User: My target is an ECF-subfamily RNA polymerase sigma-70 factor from Microbacteriaceae, or possibly one domain of it.

Target sequence: MNYESTAVALSEAISDDVESFIQSIADELLGYFARRVVPHEDAADCLSETLLVLWQRSDRLPAEHGDRRAWSYGIAHRVLAAQRRNGLRQLSLATRLREELQFRPLASESDDDEAITALASLSARDRELVTLVVWEELTIAQAATALGIKAEAARARYSRARRSLRLRLSAPV

Starting minibinder, 69 residues: YSRRALEIAVEIFLKFLSPLRRNGGRPSEEDVEDIRRRFLEEGAAAESPGDAFLFEAFYRVFERVYRSA

Computed backbone of the complex, before any changes:
């Protein structure tokens, strides 16, 4: 077996791994943008940009799946920030959250309003941290990686934000 | 957005990008025209505005990458 045939086969195996991962993560990344971006076409734009960046930087794709998710959400977060700077409408986080929660008819409407109000009370950075953990189901360490903050700082901020949310949601009805 | 439309859009998009990696970054004109045609056909056949927006978003990125290649 000559060296060039072996190198081509290895390169094709690596390319298939990258493509398989991108295909597997596309749906959850669309969900990330859909929960944060209005109107819907802007979420699709954010997704297509994110998948292009994932492909362009695929030489840096981590080996472990959990690390791949953190890395991917880091790219998605940065794409979202760039799009918002370019005039992407971020009309109302509360409105977008209400629309998304309305697709879950099992949730009480008053509970949804309290959750939305509590999330809106957090700083934008703390809200992003909390939602990455709660909605996207990242670990705190993975969310810290995605946001570019130290894991220790993320744990402290998450603990404080969760305590604040618990107090607000535990208030007498 | 339908999950099926997303899967198709991503499949078409990756079919475009794979030749760029393997062939030194240049798909053939025939491949580009096939990909362009598929995006336009899927967008026109989309059953919801959300699905059409997916195909349009990926088509815009595809066209930008092609023009810069």
């Amino acid at each position: 077996m000559n060296y060039e045939s072996t190198a081509v086969a290895l390169s094709e195996a690596i390319s298939d791994d990258v493509e398989s991962f991108i295909q597997s993560i596309a749906d959850e990344l669309l969900g990330y943008f859909a929960r944060r971006v209005v109107p819907h076409e802007d979420a699709a734009d954010c997704l297509s940009e994110t998948l292009l960046v994932l492909w362009q930087r695929s030489d840096r794709l981590p080996a472990e799946h959990g690390d791949r998710r953190a890395w991917s959400y880091g790219i998605a977060h940065r794409v979202l920030a760039a799009q918002r700077r370019n005039g992407l409408r971020q009309l109302s986080l509360a409105t977008r959250l209400r629309e998304e929660l309305q697709f879950r008819p099992l949730a009480s409407e008053s509970d949804d309003d309290e959750a939305i109000t509590a999330l809106a009370s957090l700083s934008a950075r703390d809200r992003e941290l909390v939602t990455l953990v709660v909605w996207e189901e990242l670990t705190i360490a993975q969310a810290a990686t995605a946001l570019g903050i130290k894991a220790e700082a993320a744990r402290a901020r998450y603990s404080r934000a969760r305590r604040s949310l618990r107090l607000r949601l535990s208030a007498p009805v | 957005y339908s999950r099926r439309a997303l899967e198709i859009a991503v499949e078409i998009f990756l079919k475009f990008l794979s030749p760029l990696r393997r062939n030194g970054g240049r798909p053939s004109e025939e491949d580009v025209e096939d990909i362009r045609r598929r995006f336009l056909e899927e967008g026109a056949a989309a059953e919801s505005p959300g699905d059409a927006f997916l195909f349009e978003a990926f088509y815009r990125v595809f066209e930008r990458v092609y023009r810069s290649a």

Where does the binder sit?

Reply: On a mostly helical surface, where the target's hydrophobic L30, L47, L51, L52 and W55 lie among polar residues such as E19, H40, D45 and E49. The binder mainly uses its first and third helices. All structures and binding outcomes here are computed predictions, not measurements.

User: Binder L20, in helix 1, rests on target W55, and R60, in helix 3, forms a salt bridge with target D45. Would I regret ordering L to K at position 20 with R to E at position 60?

Reply: Probably; predicted binding gets worse, so the starting design stays. K20 has no lasting contact, E60 puts a negative charge near target D45, and binder R21 loses its hydrogen bond to the target's W55 backbone. Repulsion and lost packing could both contribute.

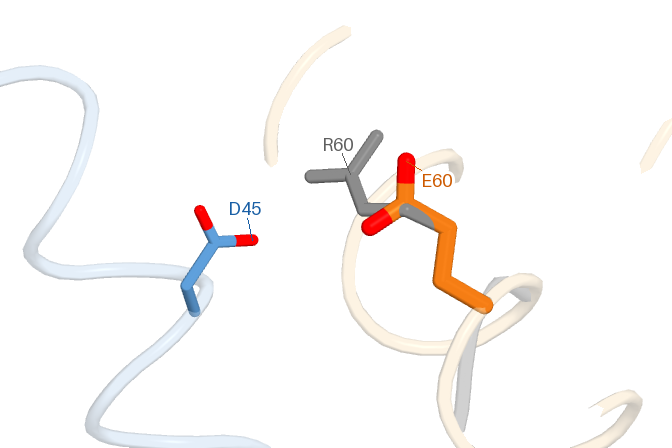
R to E at position 60, with the old side chain gray, the new one orange and target D45 blue. Here and below, any dashes link polar atoms that lie close in one sampled model; the discussion ignores those that don't recur across predictions.

User: E11, in binder helix 1, only grazes target Q23. Does E to S at position 11 reduce the hold?

Reply: No, the predicted hold is about the same, and the swap is not kept. Serine also just brushes Q23, suggesting this position contributes little.

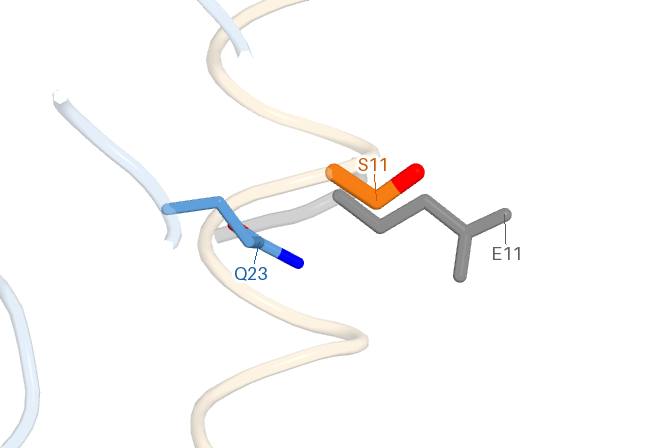
E to S at position 11, beside target Q23.

User: L14, in binder helix 1, lies against target E19 and I22. Classify L to A at position 14 as affinity-enhancing, affinity-reducing or neutral.

Reply: Affinity-reducing, as modelled, so it is dropped. Alanine touches target E19 and W55 but loses I22. Hydrogen bonds from binder S18 to target E19 and binder R21 to the W55 backbone also disappear. Leucine's bulk probably seats this stretch of helix.

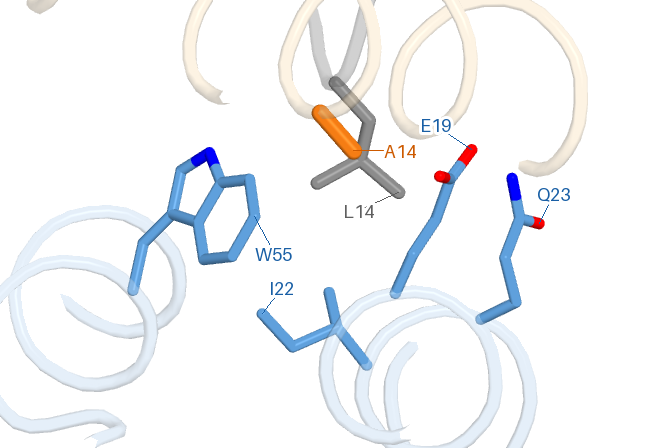
L to A at position 14, with target E19, I22, Q23 and W55.

User: In binder helix 1, L6 touches target A26, D27 and L30, while V10 touches target Q23 and L51. Would I regret L to W at position 6 with V to S at position 10?

Reply: Probably; predicted binding is far worse, and neither swap is kept. The candidate cannot be placed reliably, so its contacts are unknown. Tryptophan may crowd the interface, or serine may give up needed hydrophobic packing.

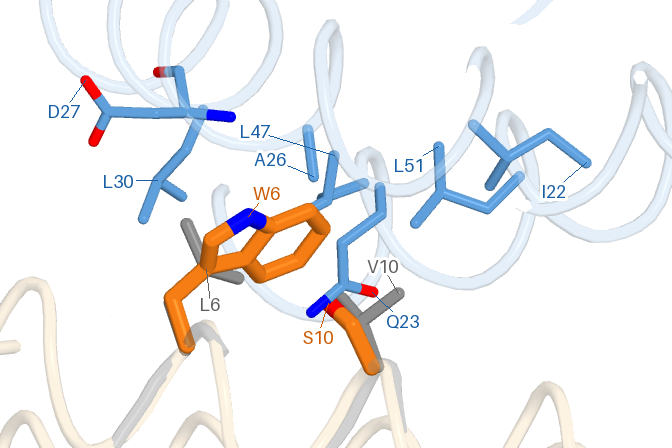
L to W at position 6 and V to S at position 10, overlaid on the earlier pose, with target Q23, A26, D27, L30 and L51.

User: Does L to T at position 6 alone, replacing that same leucine against target A26, D27 and L30, loosen the hold?

Reply: No, the predicted hold becomes firmer, making this the best design so far. T6 keeps only target A26, but binder Y1 gains contact with target A44 and a hydrogen bond to the E41 backbone, while binder R3 settles against target D27. A smaller residue may let its neighbours fit more closely.

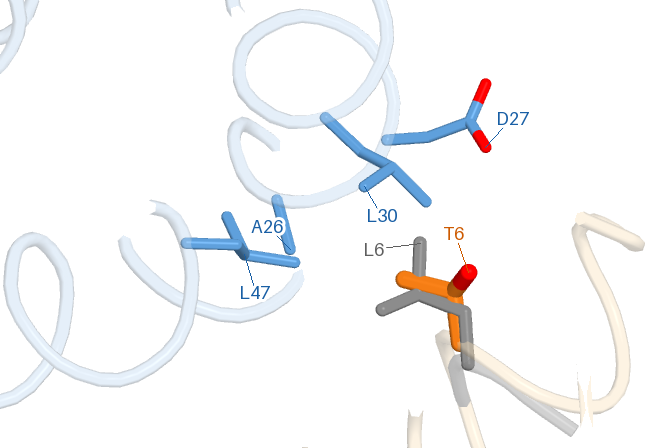
L to T at position 6, with target A26, D27, L30 and L47.

User: F58, in binder helix 3, nestles against target L47, S48 and L51. How would you classify F to A at position 58?

Reply: Strongly affinity-reducing in the prediction, against the T6 design, so F58 stays. Alanine makes only a backbone hydrogen bond with target S48, and binder Y1 and R21 lose their bonds to the target's E41 and W55 backbones. Removing the ring probably leaves a hollow.

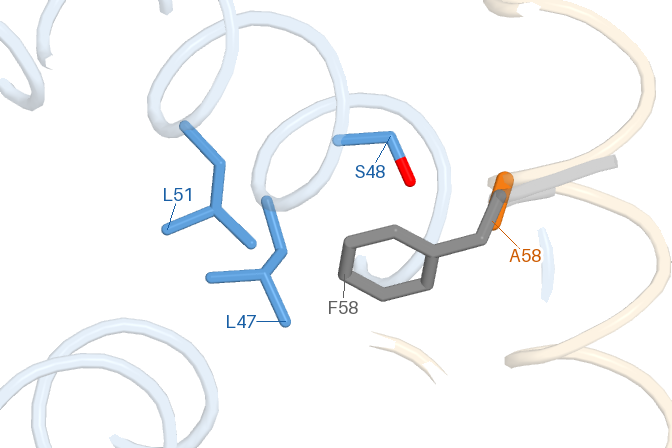
F to A at position 58, with target L47, S48 and L51.

User: F13, in binder helix 1, contacts target L51 and L52, and binder R60 pairs with target D45. Is F to I at position 13 with R to H at position 60 an order I'd regret?

Reply: Probably; expected binding is far worse, and both are discarded. No dependable pose emerges. Isoleucine may cover the leucines poorly, and the shorter, mostly neutral histidine is unlikely to replace the salt bridge, but their effects cannot be separated.

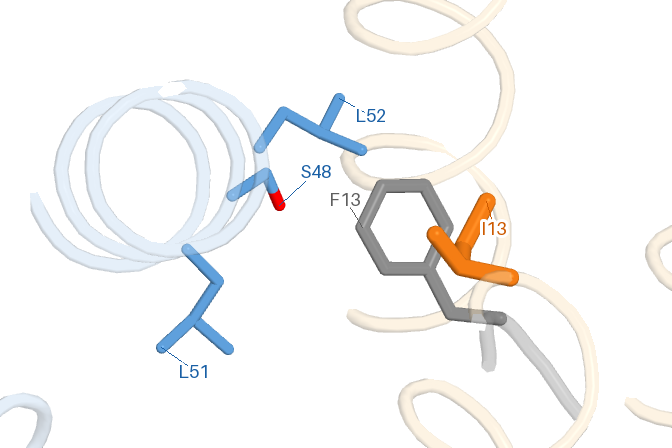
F to I at position 13, with target S48, L51 and L52.

User: Binder Y1, in the opening loop, touches target L30, H40, A43 and A44 and hydrogen-bonds to the H40 and E41 backbones. Binder R21, in helix 1, leans on target W55, bonding to its backbone and to S58. Does Y to V at position 1 with R to E at position 21 weaken the hold?

Reply: Yes, the predicted hold is greatly reduced, so neither carries forward. V1 reaches only target L30. E21 still touches and hydrogen-bonds to target W55 but loses S58. Shorter reach at either position could be responsible.

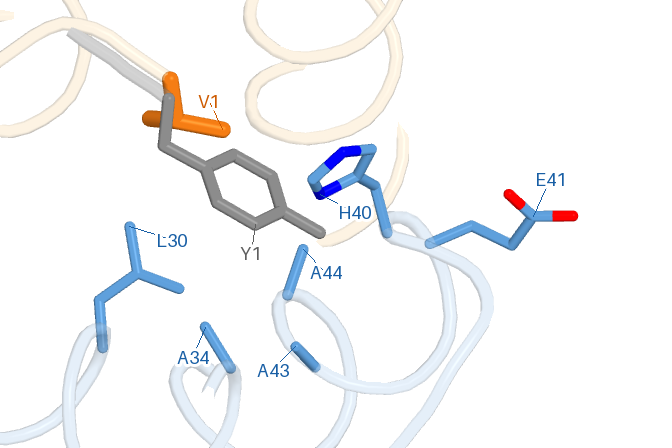
Y to V at position 1, with target L30, H40, E41, A43 and A44.

User: Classify F to M at position 58, replacing the ring against target L47, S48 and L51.

Reply: Strongly affinity-reducing, as computed, and not adopted. Methionine contacts only target S48. Binder Y1 loses its bond to the target's E41 backbone, and binder R3 its packing against target D27. Hydrophobicity alone seems insufficient without the broad, rigid ring.

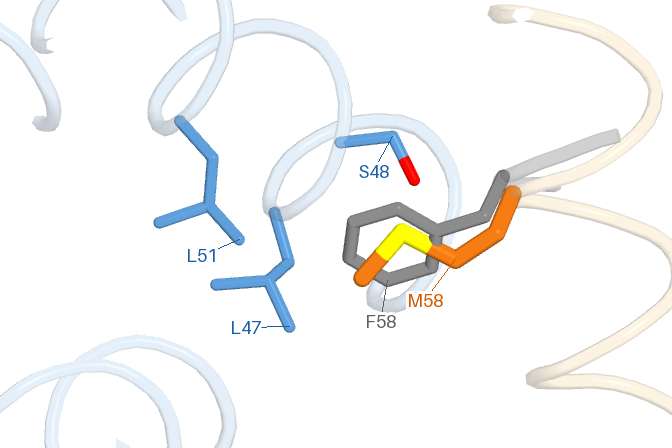
F to M at position 58, with target L47, S48 and L51.

User: Binder Y1 spans target L30, H40, E41, A43 and A44, while G50, in binder helix 3, has no consistent partner. Would I regret Y to F at position 1 with G to D at position 50?

Reply: No, predicted binding improves, and both join T6 in the best design so far. F1 touches target L30 and H40 without tyrosine's hydrogen bonds, and binder R3 loses its packing against target D27. D50 touches and hydrogen-bonds to target H40. That added contact may help, though neither swap is tested alone.

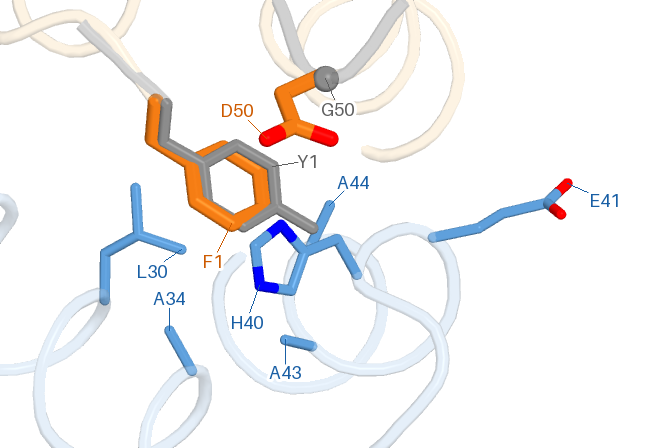
Y to F at position 1 and G to D at position 50, with target L30, H40, E41 and A44.

User: Binder F58 still meets target L47, S48 and L51. Does F to A at position 58 reduce the hold in this design?

Reply: Yes, the modelled hold is reduced, so F58 remains. Alanine again offers only a backbone hydrogen bond with target S48, and binder V10 loses target L51. The ring probably supports neighbouring packing too.

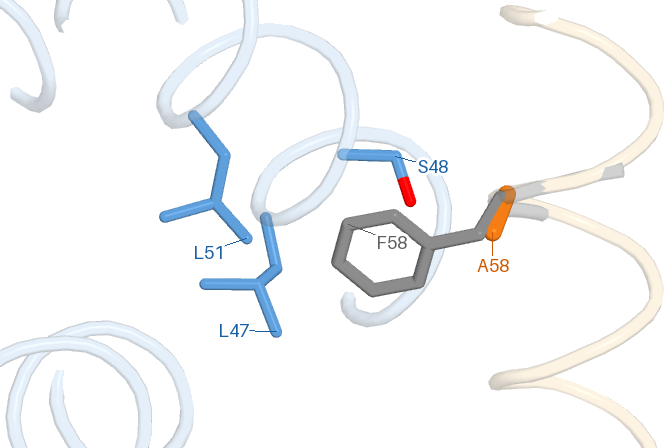
F to A at position 58, beside target L47, S48 and L51.

User: Binder V10 touches target Q23 and L51, and binder D50 bonds to target H40. Classify V to N at position 10 with D to K at position 50.

Reply: Predicted to be strongly affinity-reducing, so both are dropped. With no trustworthy pose, the cause is uncertain. Polar asparagine may sit badly against target L51, or lysine may be a poor partner for H40.

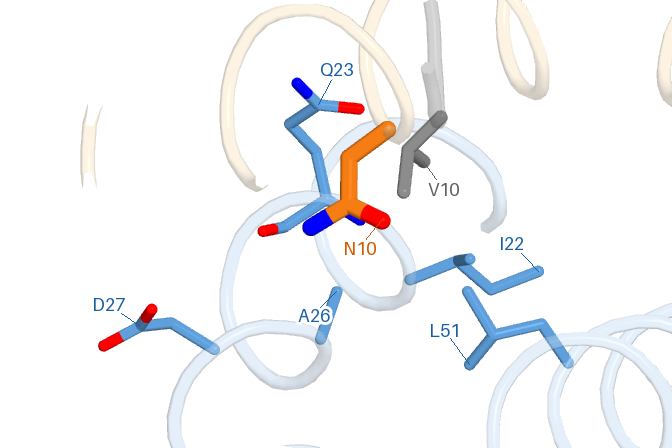
V to N at position 10, overlaid on the earlier pose, with target I22, Q23, A26, D27 and L51.

User: F53, in binder helix 3, rests against target E41. Would I regret F to D at position 53?

Reply: Not really; predicted binding is about unchanged, and F53 stays. Aspartate still touches E41, bringing like charges together. The contacts do not explain why that is tolerated.

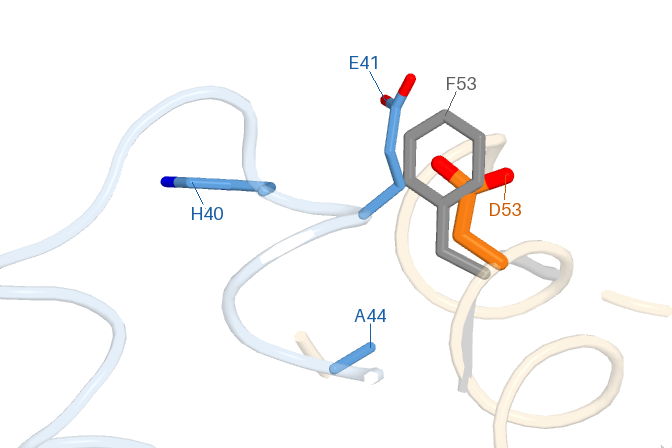
F to D at position 53, with target H40, E41 and A44.

User: L54, in binder helix 3, contacts target L30 and A44. Does L to P at position 54 lessen the hold?

Reply: Yes, the computed hold falls sharply, so L54 is retained. Proline only skims target A44. Binder F1 and R3 gain contacts, but binder T6 loses target A26, and D50 its packing against target H40. Proline likely distorts the helix while removing hydrophobic bulk.

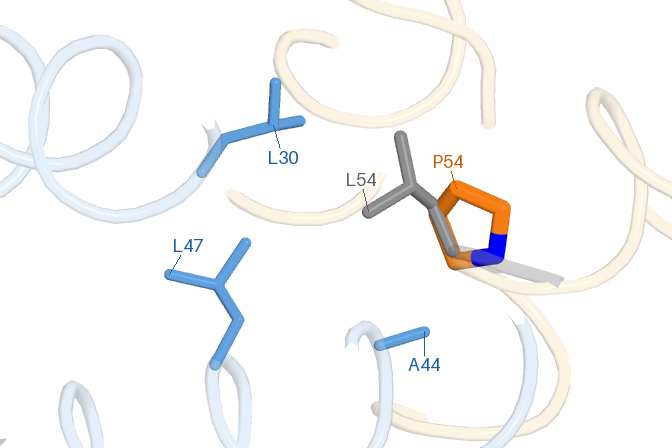
L to P at position 54, with target L30, A44 and L47.

User: A57, in binder helix 3, sits against target A44 and D45, with a backbone hydrogen bond to S48. Classify A to L at position 57.

Reply: Strongly affinity-reducing by prediction, and not kept. The candidate's placement is uncertain, but the helices probably approach too closely here to admit leucine.

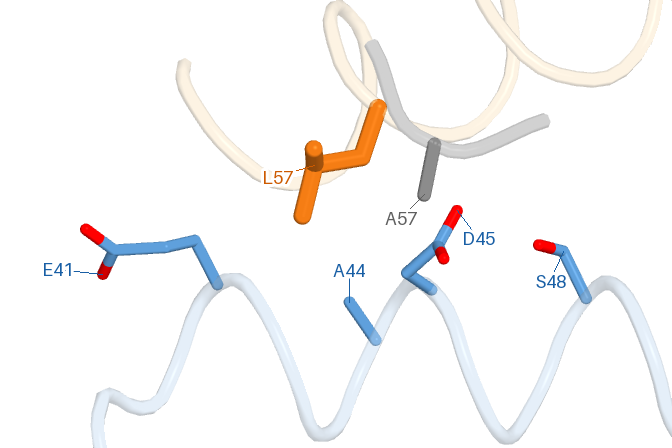
A to L at position 57, with target E41, A44, D45 and S48.

User: Binder E11 brushes target Q23, and E47, in a binder loop, has no stable target contact. Would I regret E to S at position 11 with E to G at position 47?

Reply: Not really; expected binding is about the same, and neither is adopted. S11 still grazes Q23 and G47 gains no partner, so both seem peripheral.

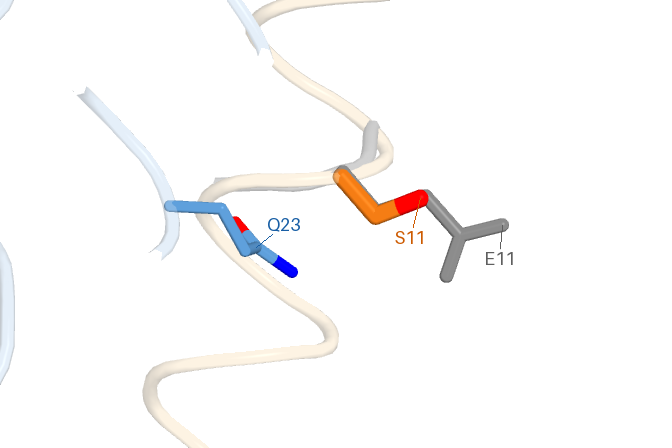
E to S at position 11, next to target Q23.

User: Which design is best overall?

Reply: The one carrying Y to F at position 1, L to T at position 6 and G to D at position 50. Its predicted binding is far better than the starting design's, and its interface is confidently modelled.

Final sequence: FSRRATEIAVEIFLKFLSPLRRNGGRPSEEDVEDIRRRFLEEGAAAESPDDAFLFEAFYRVFERVYRSA

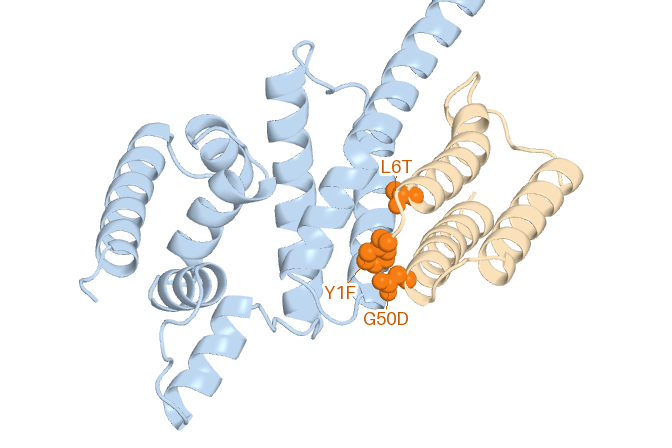
The whole final complex, with the target pale blue, the binder pale orange and the changed side chains as orange spheres.

User: What does this target want from a binder?

Reply: The predictions favor a closely fitted hydrophobic centre: binder F58 against target L47, S48 and L51, leucines at binder positions 14 and 54, and a small residue at 57. They prefer threonine to leucine at binder position 6, and favor F1 with D50 around target H40.

They also support keeping binder V10 and F13 against target L51, L20 and R21 near target W55, and a positive R60 opposite target D45, though that evidence comes from paired swaps. Binder positions 11, 47 and 53 tolerate the changes tried.

The predictions argue against shortening binder L14, enlarging A57, putting proline at position 54 or giving up the aromatic ring at position 58.